Edits to a minibinder against Treponema CheW

The target was chemotaxis protein CheW from an unclassified Treponema.

Target sequence: MDNGEIGVTDGNQYLTFDIGEERYAVKVASVEVVLEMAAVTRVPKCPPHIRGVINHRGSVVPVVDLRVVFGLEPAELSAGASVIVSQVKFEGEILTAGVLADAVQEVVEIDEGFMEPPPSFGSRMDGKFVQGIGKRGNDFVILLDLESALSAASGAKDRI

Starting binder: SNPFIREYYYILALAGLNAVQNGEPVSKWYGGLSKKEIERALEELKKVDEEDYEILYRAIYLN

Predicted starting complex, target first:
Amino acid sequence: MDNGEIGVTDGNQYLTFDIGEERYAVKVASVEVVLEMAAVTRVPKCPPHIRGVINHRGSVVPVVDLRVVFGLEPAELSAGASVIVSQVKFEGEILTAGVLADAVQEVVEIDEGFMEPPPSFGSRMDGKFVQGIGKRGNDFVILLDLESALSAASGAKDRI
Amino acid sequence: SNPFIREYYYILALAGLNAVQNGEPVSKWYGGLSKKEIERALEELKKVDEEDYEILYRAIYLN
Repeated sequence: MDNGEIGVTDGNQYLTFDIGEERYAVKVASVEVVLEMAAVTRVPKCPPHIRGVINHRGSVVPVVDLRVVFGLEPAELSAGASVIVSQVKFEGEILTAGVLADAVQEVVEIDEGFMEPPPSFGSRMDGKFVQGIGKRGNDFVILLDLESALSAASGAKDRI
Repeated sequence: SNPFIREYYYILALAGLNAVQNGEPVSKWYGGLSKKEIERALEELKKVDEEDYEILYRAIYLN
């Protein structure tokens, strides 16, 4: 092992986390911090997919519960629940959003050669929120297109 | 524009309204929420949803 070559400038590292019975991942380069659920303040009259807000670096950041988009039942959050605070980009604008997770696991490396296309039969999850399926040993991780998932959560009003 | 952008600024403005309705000073909104950020959120909301902007502006400032 000559130099410990780091082969990629593209950021193959992902933060893995659980929602329901599935494991998801987002690019770690987009993650600013992971916070405890206790930091979230409920805001009355928010849409169902908005759990509340947090104060991140003096700014108000909405916290999104993606269970609505994934077709999952509401669940009580355990003491281990977390908020993944991530940068997201829409039409050239960078915003900061929190994503609710049942548990945050670890940072892993997922090479593109170990990605599979999203399953065509995954009707519970619209394929447009899934960049791919990463394989790590005997486990699978859903590579989440976070921007697409957030858009779908907010955009119940599509054009007809 | 993207529906998350509109909702983002709507939620920020709604957080400001909630603080006003609870009688909290602006300097204590949600652990130090800046008045500038609420005003900015309202300005951005106006660009993409003037109806919601007017409702929230009146609720926050005009009672």

However plausible they look, the structures and binding effects below were all computed, and none was measured.

1. The predicted effect of p.Ile11Met on binding was unfavorable, so the starting design remained the parent sequence. Met lay against the same target residues as Ile on the binder's first helix (Cys46, Ile50 and Pro62), but binder Leu12 lost target Pro62 and binder Glu37 stopped packing against target Ser59. This hydrophobic patch may have suited a compact, β-branched side chain better than a long, flexible one.

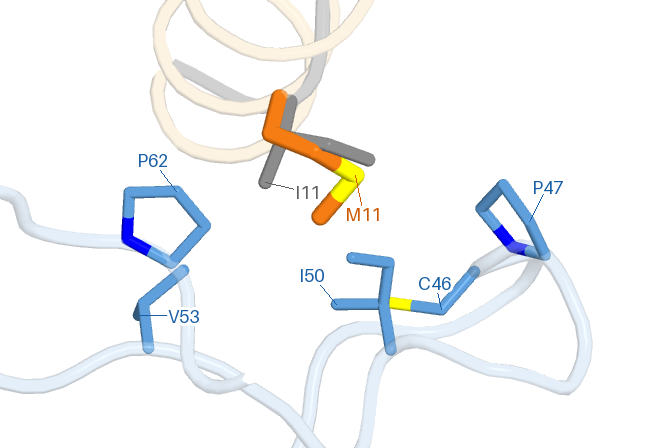
The p.Ile11Met edit by target Cys46, Ile50 and Pro62, with the old side chain gray, the new one orange and target residues blue. Dashes in these pictures mark polar contacts in a single prediction; the discussion ignores those that don't recur across predictions.

2. Together, p.Ile11Leu and p.Leu14Val appeared highly detrimental to predicted binding and were dropped. Binder Leu14 had rested on target Val43, Lys45 and Cys46, next to the Ile11 patch. The variant could not be placed reliably on the target. Reshaping one side chain while shortening its neighbor may have spoiled the fit, but the effects could not be separated.

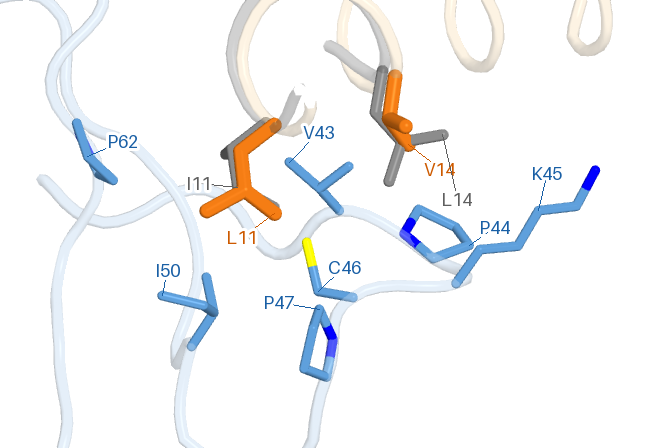
The p.Ile11Leu and p.Leu14Val edits by target Val43, Lys45, Cys46, Ile50 and Pro62.

3. With p.Phe4Leu and p.Ala15Leu, the binder was predicted to bind far more weakly than the parent sequence. Binder Phe4 had sat among target Phe90, Leu95, Ala97, Leu150 and Ser154, while binder Ala15 only grazed target Val43 and Val60. No dependable pose emerged. Crowding at position 15 was one possible cause, though neither edit was tested alone.

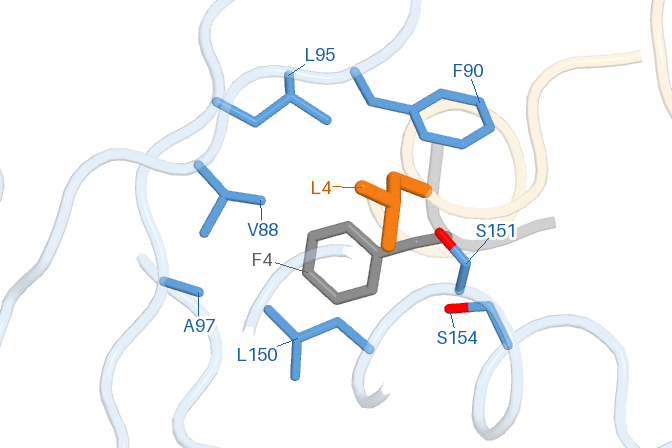
The p.Phe4Leu edit by target Phe90, Leu95, Ala97 and Leu150.

4. The p.Phe4Trp variant was expected to bind about as strongly as the parent sequence and was not kept. The larger ring retained target Phe90 and Leu150 but traded Leu95, Ala97 and Ser154 for Ile50, Pro62 and Val64. The pocket apparently had room for it, without rewarding the extra bulk.

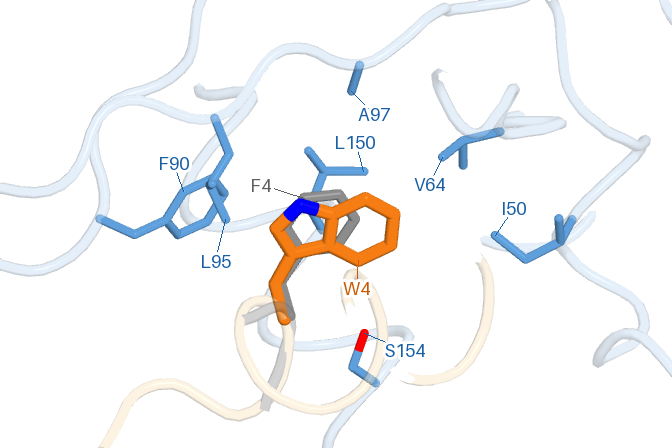
The p.Phe4Trp edit by target Ile50, Val64, Phe90 and Leu150.

5. With p.Phe4Tyr, predicted binding went up, and this variant became the parent sequence. The ring kept target Phe90, Leu95 and Leu150, left Ala97 and Ser154, and added a hydrogen bond to the backbone of target Thr96. Binder Ile5 also reached target Leu95. Either addition might have helped in this particular sequence.

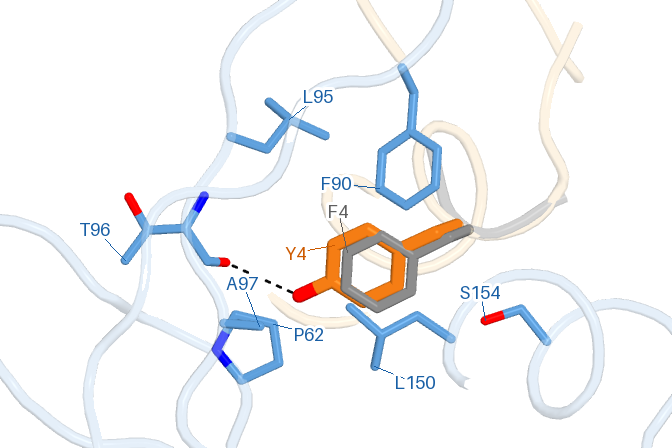
The p.Phe4Tyr edit by target Phe90, Leu95, Thr96 and Leu150.

6. The computed effect of p.Glu37Asp on binding was essentially nil, and Glu stayed. From the binder's third helix, Glu37 had touched target Ser59 and hydrogen-bonded to the backbone of target Val60. The shorter Asp held no lasting contact, while binder Asp52 gained a salt bridge to target Lys157. The Glu37 contacts therefore seemed dispensable or easily offset.

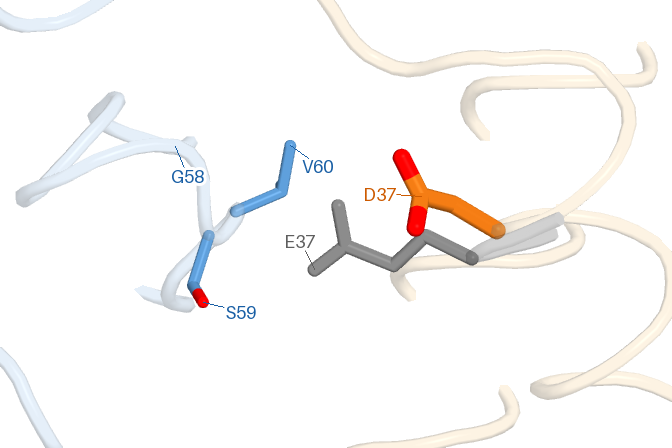
The p.Glu37Asp edit by target Gly58, Ser59 and Val60.

7. In the prediction, p.Ile5Asp appeared very damaging to binding, and it was rejected. Binder Ile5 had covered target Phe90 and Leu95, and the variant had no convincing bound arrangement. A carboxylate was probably costly to bury against those hydrophobic groups, especially with target Glu91 and Glu93 nearby.

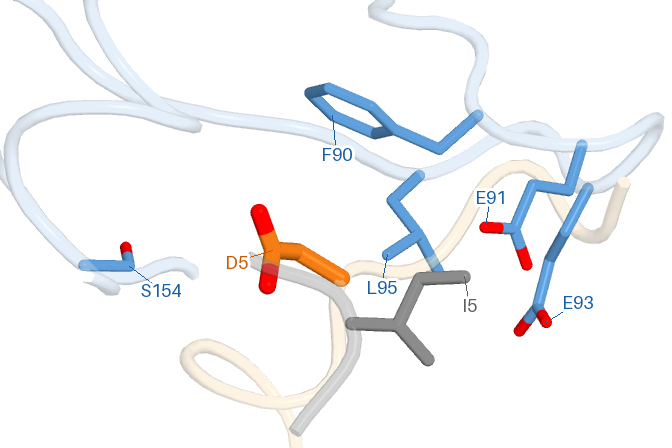
The p.Ile5Asp variant laid onto the earlier pose, by target Phe90, Glu91, Glu93 and Leu95.

8. Carrying p.Asn18Phe and p.Gln21Leu, the binder was predicted to bind far more strongly, and both edits entered the parent sequence. Farther along the first helix, Asn18 had touched target Pro44, and Phe extended that contact to Lys45. Neither Gln nor Leu at position 21 held on to the target. Nearby, binder Leu14 exchanged target Val43 for Lys45, and binder Ala15 gained target Val60. Better packing along this target loop could have contributed, as could the greater helix propensity of the new residues, but the gain could only be credited to the pair.

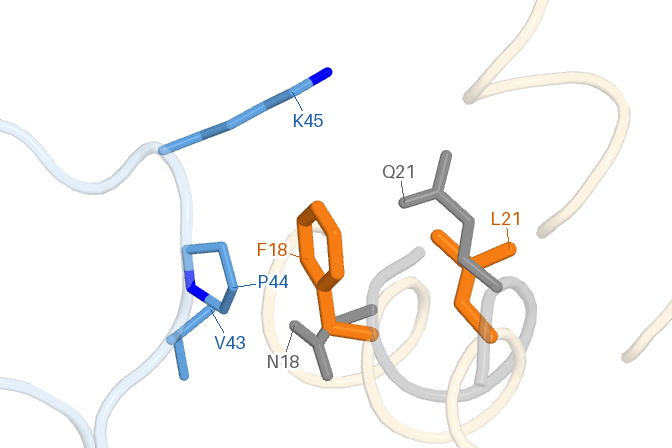
The p.Asn18Phe and p.Gln21Leu edits, with target Val43, Pro44 and Lys45.

9. The variant with p.Tyr4Ala and p.Ile5Asn was modelled to bind about as strongly as the parent sequence, which stayed in place. Ala4 kept only target Phe90, but binder Tyr8 took over the hydrogen bond to the target Thr96 backbone, perhaps compensating. Asn5 lost target Leu95, still touched Phe90 and hydrogen-bonded to Glu93. Its tolerance here suggested that charge, more than polarity, had been the trouble with Asp.

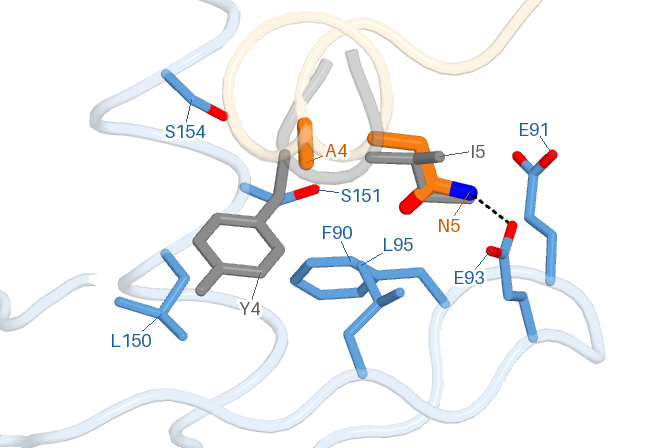
The p.Tyr4Ala and p.Ile5Asn edits by target Phe90, Glu93 and Leu95.

10. For p.Lys28Arg with p.Asp52Asn, predicted binding moved neither way, and neither edit was kept. Position 28, in the binder's second helix, bonded to target Asn55 through its backbone, which Arg did equally well. In the fourth helix, Asn52 gave up the salt bridge from Asp to target Lys45 and only brushed that residue. Exposed ion pairs often contribute little, which may have applied here.

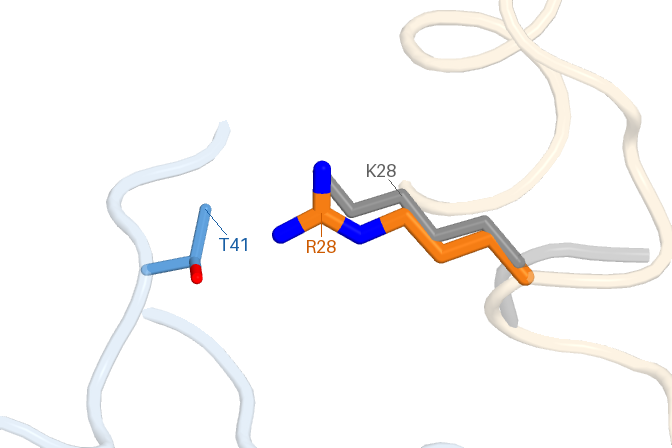
The p.Lys28Arg edit near target Thr41.

11. The predicted effect of p.Lys28Leu with p.Gly32Ala was negligible, leaving the parent sequence unchanged. Leu28 preserved the bond to target Asn55, as expected of a main-chain interaction. In the following binder loop, Ala32 kept the backbone pairing with target Gly58 and packed against it, but lost the bond to target Ser59. There was apparently space for a methyl group.

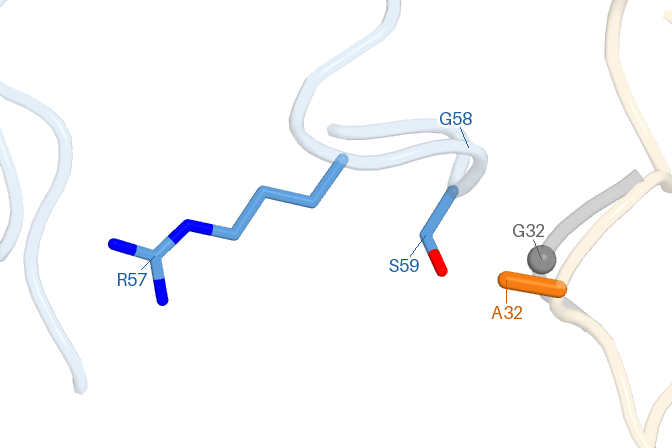
The p.Gly32Ala edit by target Arg57, Gly58 and Ser59.

12. Combined, p.Ile5Val and p.Arg40Tyr appeared inconsequential for predicted binding and were set aside. Val5 still covered target Phe90 and Leu95, losing only Glu93. In the binder's third helix, Arg40 had formed a salt bridge with target Glu93, whereas Tyr found no regular partner. Retaining the hydrophobic contacts may have been enough.

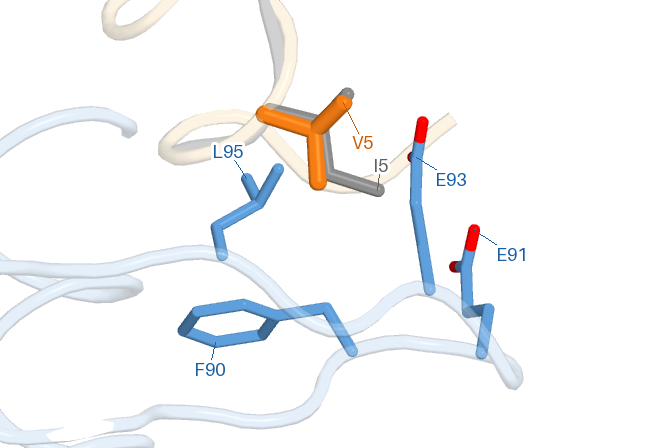
The p.Ile5Val edit by target Phe90, Glu93 and Leu95.

13. With p.Arg40Trp alone, the binder was expected to bind about as well as the parent sequence, and Arg stayed. The salt bridge to target Glu93 disappeared again, and Trp settled on no target residue. This supported the view that the ion pair was optional.

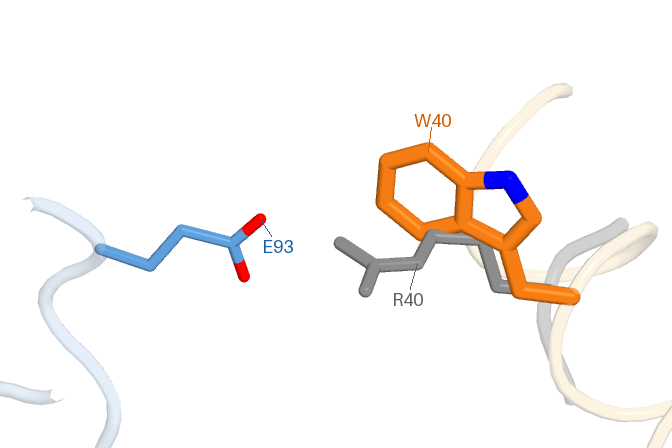
The p.Arg40Trp edit near target Glu93.

14. The p.Phe18Gln variant was predicted to bind roughly as strongly as the parent sequence and was not adopted. Gln kept target Pro44 but lost Lys45, and binder Trp29 lost target Ile54. The aromatic ring thus seemed unnecessary with Leu21 present, so its packing alone was a poor explanation for the gain in variant 8.

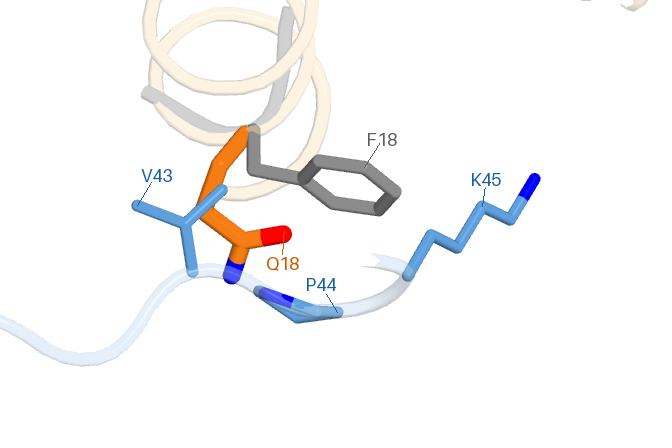
The p.Phe18Gln edit by target Val43, Pro44 and Lys45.

15. With p.Tyr4Phe and p.Glu7Phe, predicted binding stayed level, and the pair was not retained. Phe4 held target Phe90, Leu95 and Leu150 and added Ser154, while the bond to target Thr96 passed to binder Tyr8. Binder Glu7 had hydrogen-bonded to target His49 and Ser154. Phe7 could only pack against them, though it also reached target Pro47 and Ile50. Polar bonds were exchanged for nonpolar contact, with no evident net benefit.

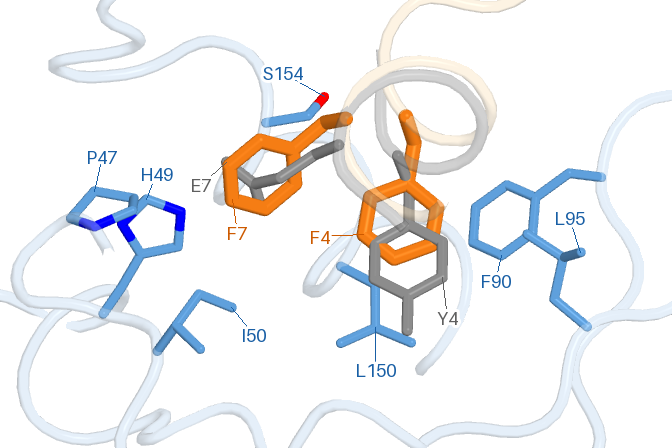
The p.Tyr4Phe and p.Glu7Phe edits by target His49, Ile50, Phe90 and Ser154.

16. The computed effect of p.Ser1Lys on binding was neutral, so Ser remained. Both residues made only glancing contact with target Glu91, and binder Asp49 lost a salt bridge to target Lys45. The binder's N-terminus was probably too mobile to profit from the opposite charge nearby.

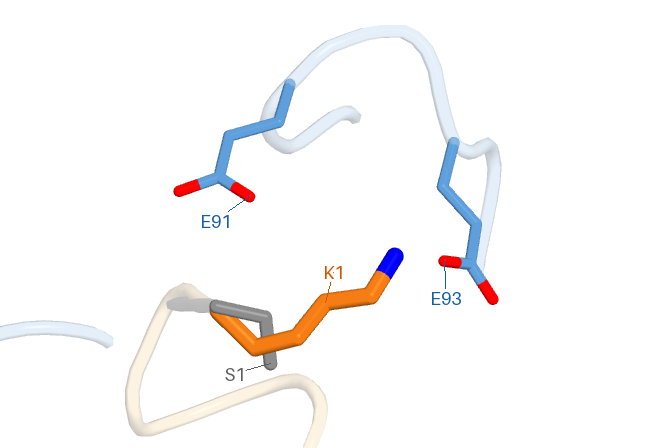
The p.Ser1Lys edit near target Glu91 and Glu93.

17. The pair p.Gly32Gln and p.Leu33Asp appeared severely detrimental to predicted binding and was discarded. Binder Gly32 had made backbone bonds to target Gly58 and Ser59, with binder Leu33 just grazing Ser59. Neither replacement kept a stable contact. The losses spread as well: binder Lys28 parted from target Asn55, Trp29 from target Ile54, and Ile11 from target Cys46. Added bulk, added charge or both probably displaced the loop.

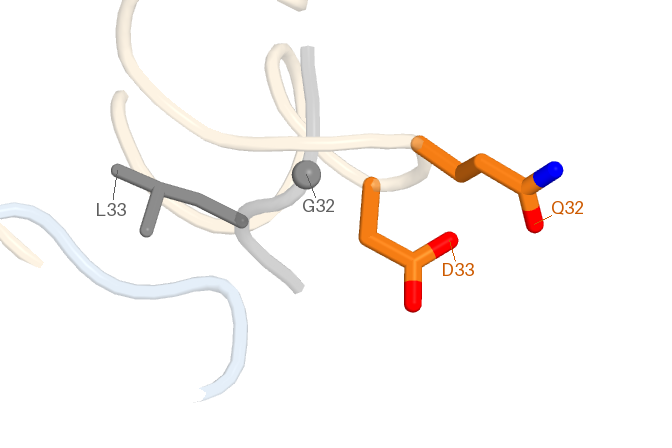
The p.Gly32Gln and p.Leu33Asp edits, with the old binder laid onto the new pose and no target residue close enough to draw.

18. The p.Tyr4Glu variant was modelled to bind about as strongly as the parent sequence and was passed over. Glu touched target Phe90 and Ser151 instead of reaching Leu95 and Leu150. Binder Tyr8 again bonded to the target Thr96 backbone and now packed against that residue too. Glu may have been tolerated because it could turn its charge away from the hydrophobic pocket.

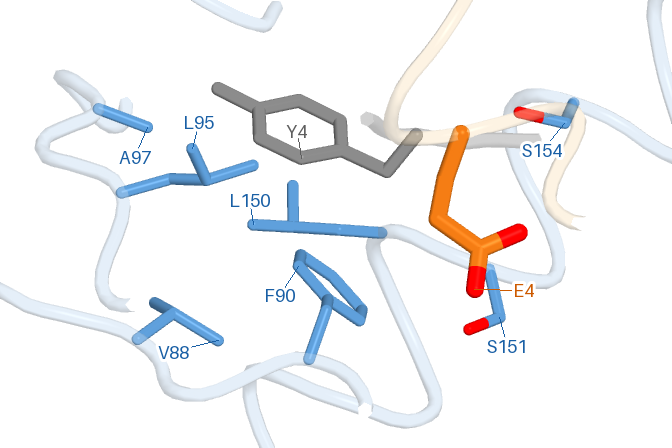
The p.Tyr4Glu edit by target Phe90, Leu95, Leu150 and Ser151.

19. With p.Tyr4Phe alone, predicted binding rose, and the variant became the parent sequence. Phe kept target Phe90, Leu95 and Leu150, binder Tyr8 both packed against and bonded to target Thr96, and binder Ile11 gained target Pro47. This arrangement may have filled the pocket while still satisfying the Thr96 backbone. The result reversed that of variant 5, so the preference apparently depended on the rest of the binder, although the contacts did not show why. It also suggested that p.Glu7Phe had cancelled a benefit in variant 15.

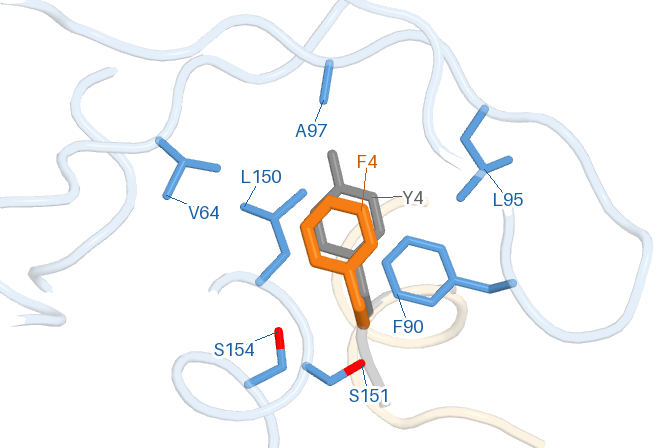
The p.Tyr4Phe edit by target Phe90, Leu95, Ala97 and Leu150.

Variant 19 was the best design overall, with a confidently modelled interface and far stronger predicted binding than the start. Since position 4 had returned to Phe, it differed only by p.Asn18Phe and p.Gln21Leu.

Final binder: SNPFIREYYYILALAGLFAVLNGEPVSKWYGGLSKKEIERALEELKKVDEEDYEILYRAIYLN

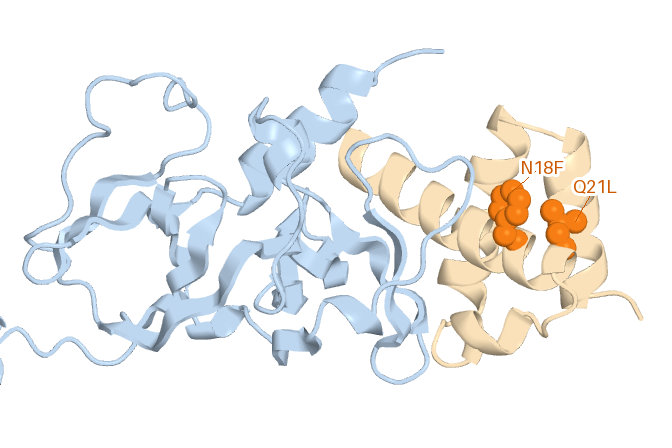
The final complex, with the target pale blue, the binder pale orange and side chains that differ from the start as orange spheres.

For this target, the predictions favored a first helix with a hydrophobic face. Binder Ile11 suited the target patch around Cys46, Ile50 and Pro62, flanked by binder Leu12 and Leu14. Phe4 did best against target Phe90, Leu95 and Leu150 in the final sequence, though that position was forgiving, while position 5 was best left uncharged. Binder Glu7 and Tyr8 supplied hydrogen bonds to target His49, Ser154 and the Thr96 backbone. Phe18 with Leu21 was favored as a pair, although Gln also served at 18.

The other anchor ran from binder Lys28 to Leu33, with Trp29 lying against target Val53, Ile54 and Val60, and backbone bonds reaching target Asn55 and Gly58 to Val60. A small residue at 32 was compatible with it, and the salt bridges from binder Arg40 and Asp52 seemed optional. The predictions argued against Asp5, Met11, and the combinations Leu11 with Val14, Leu4 with Leu15, and Gln32 with Asp33.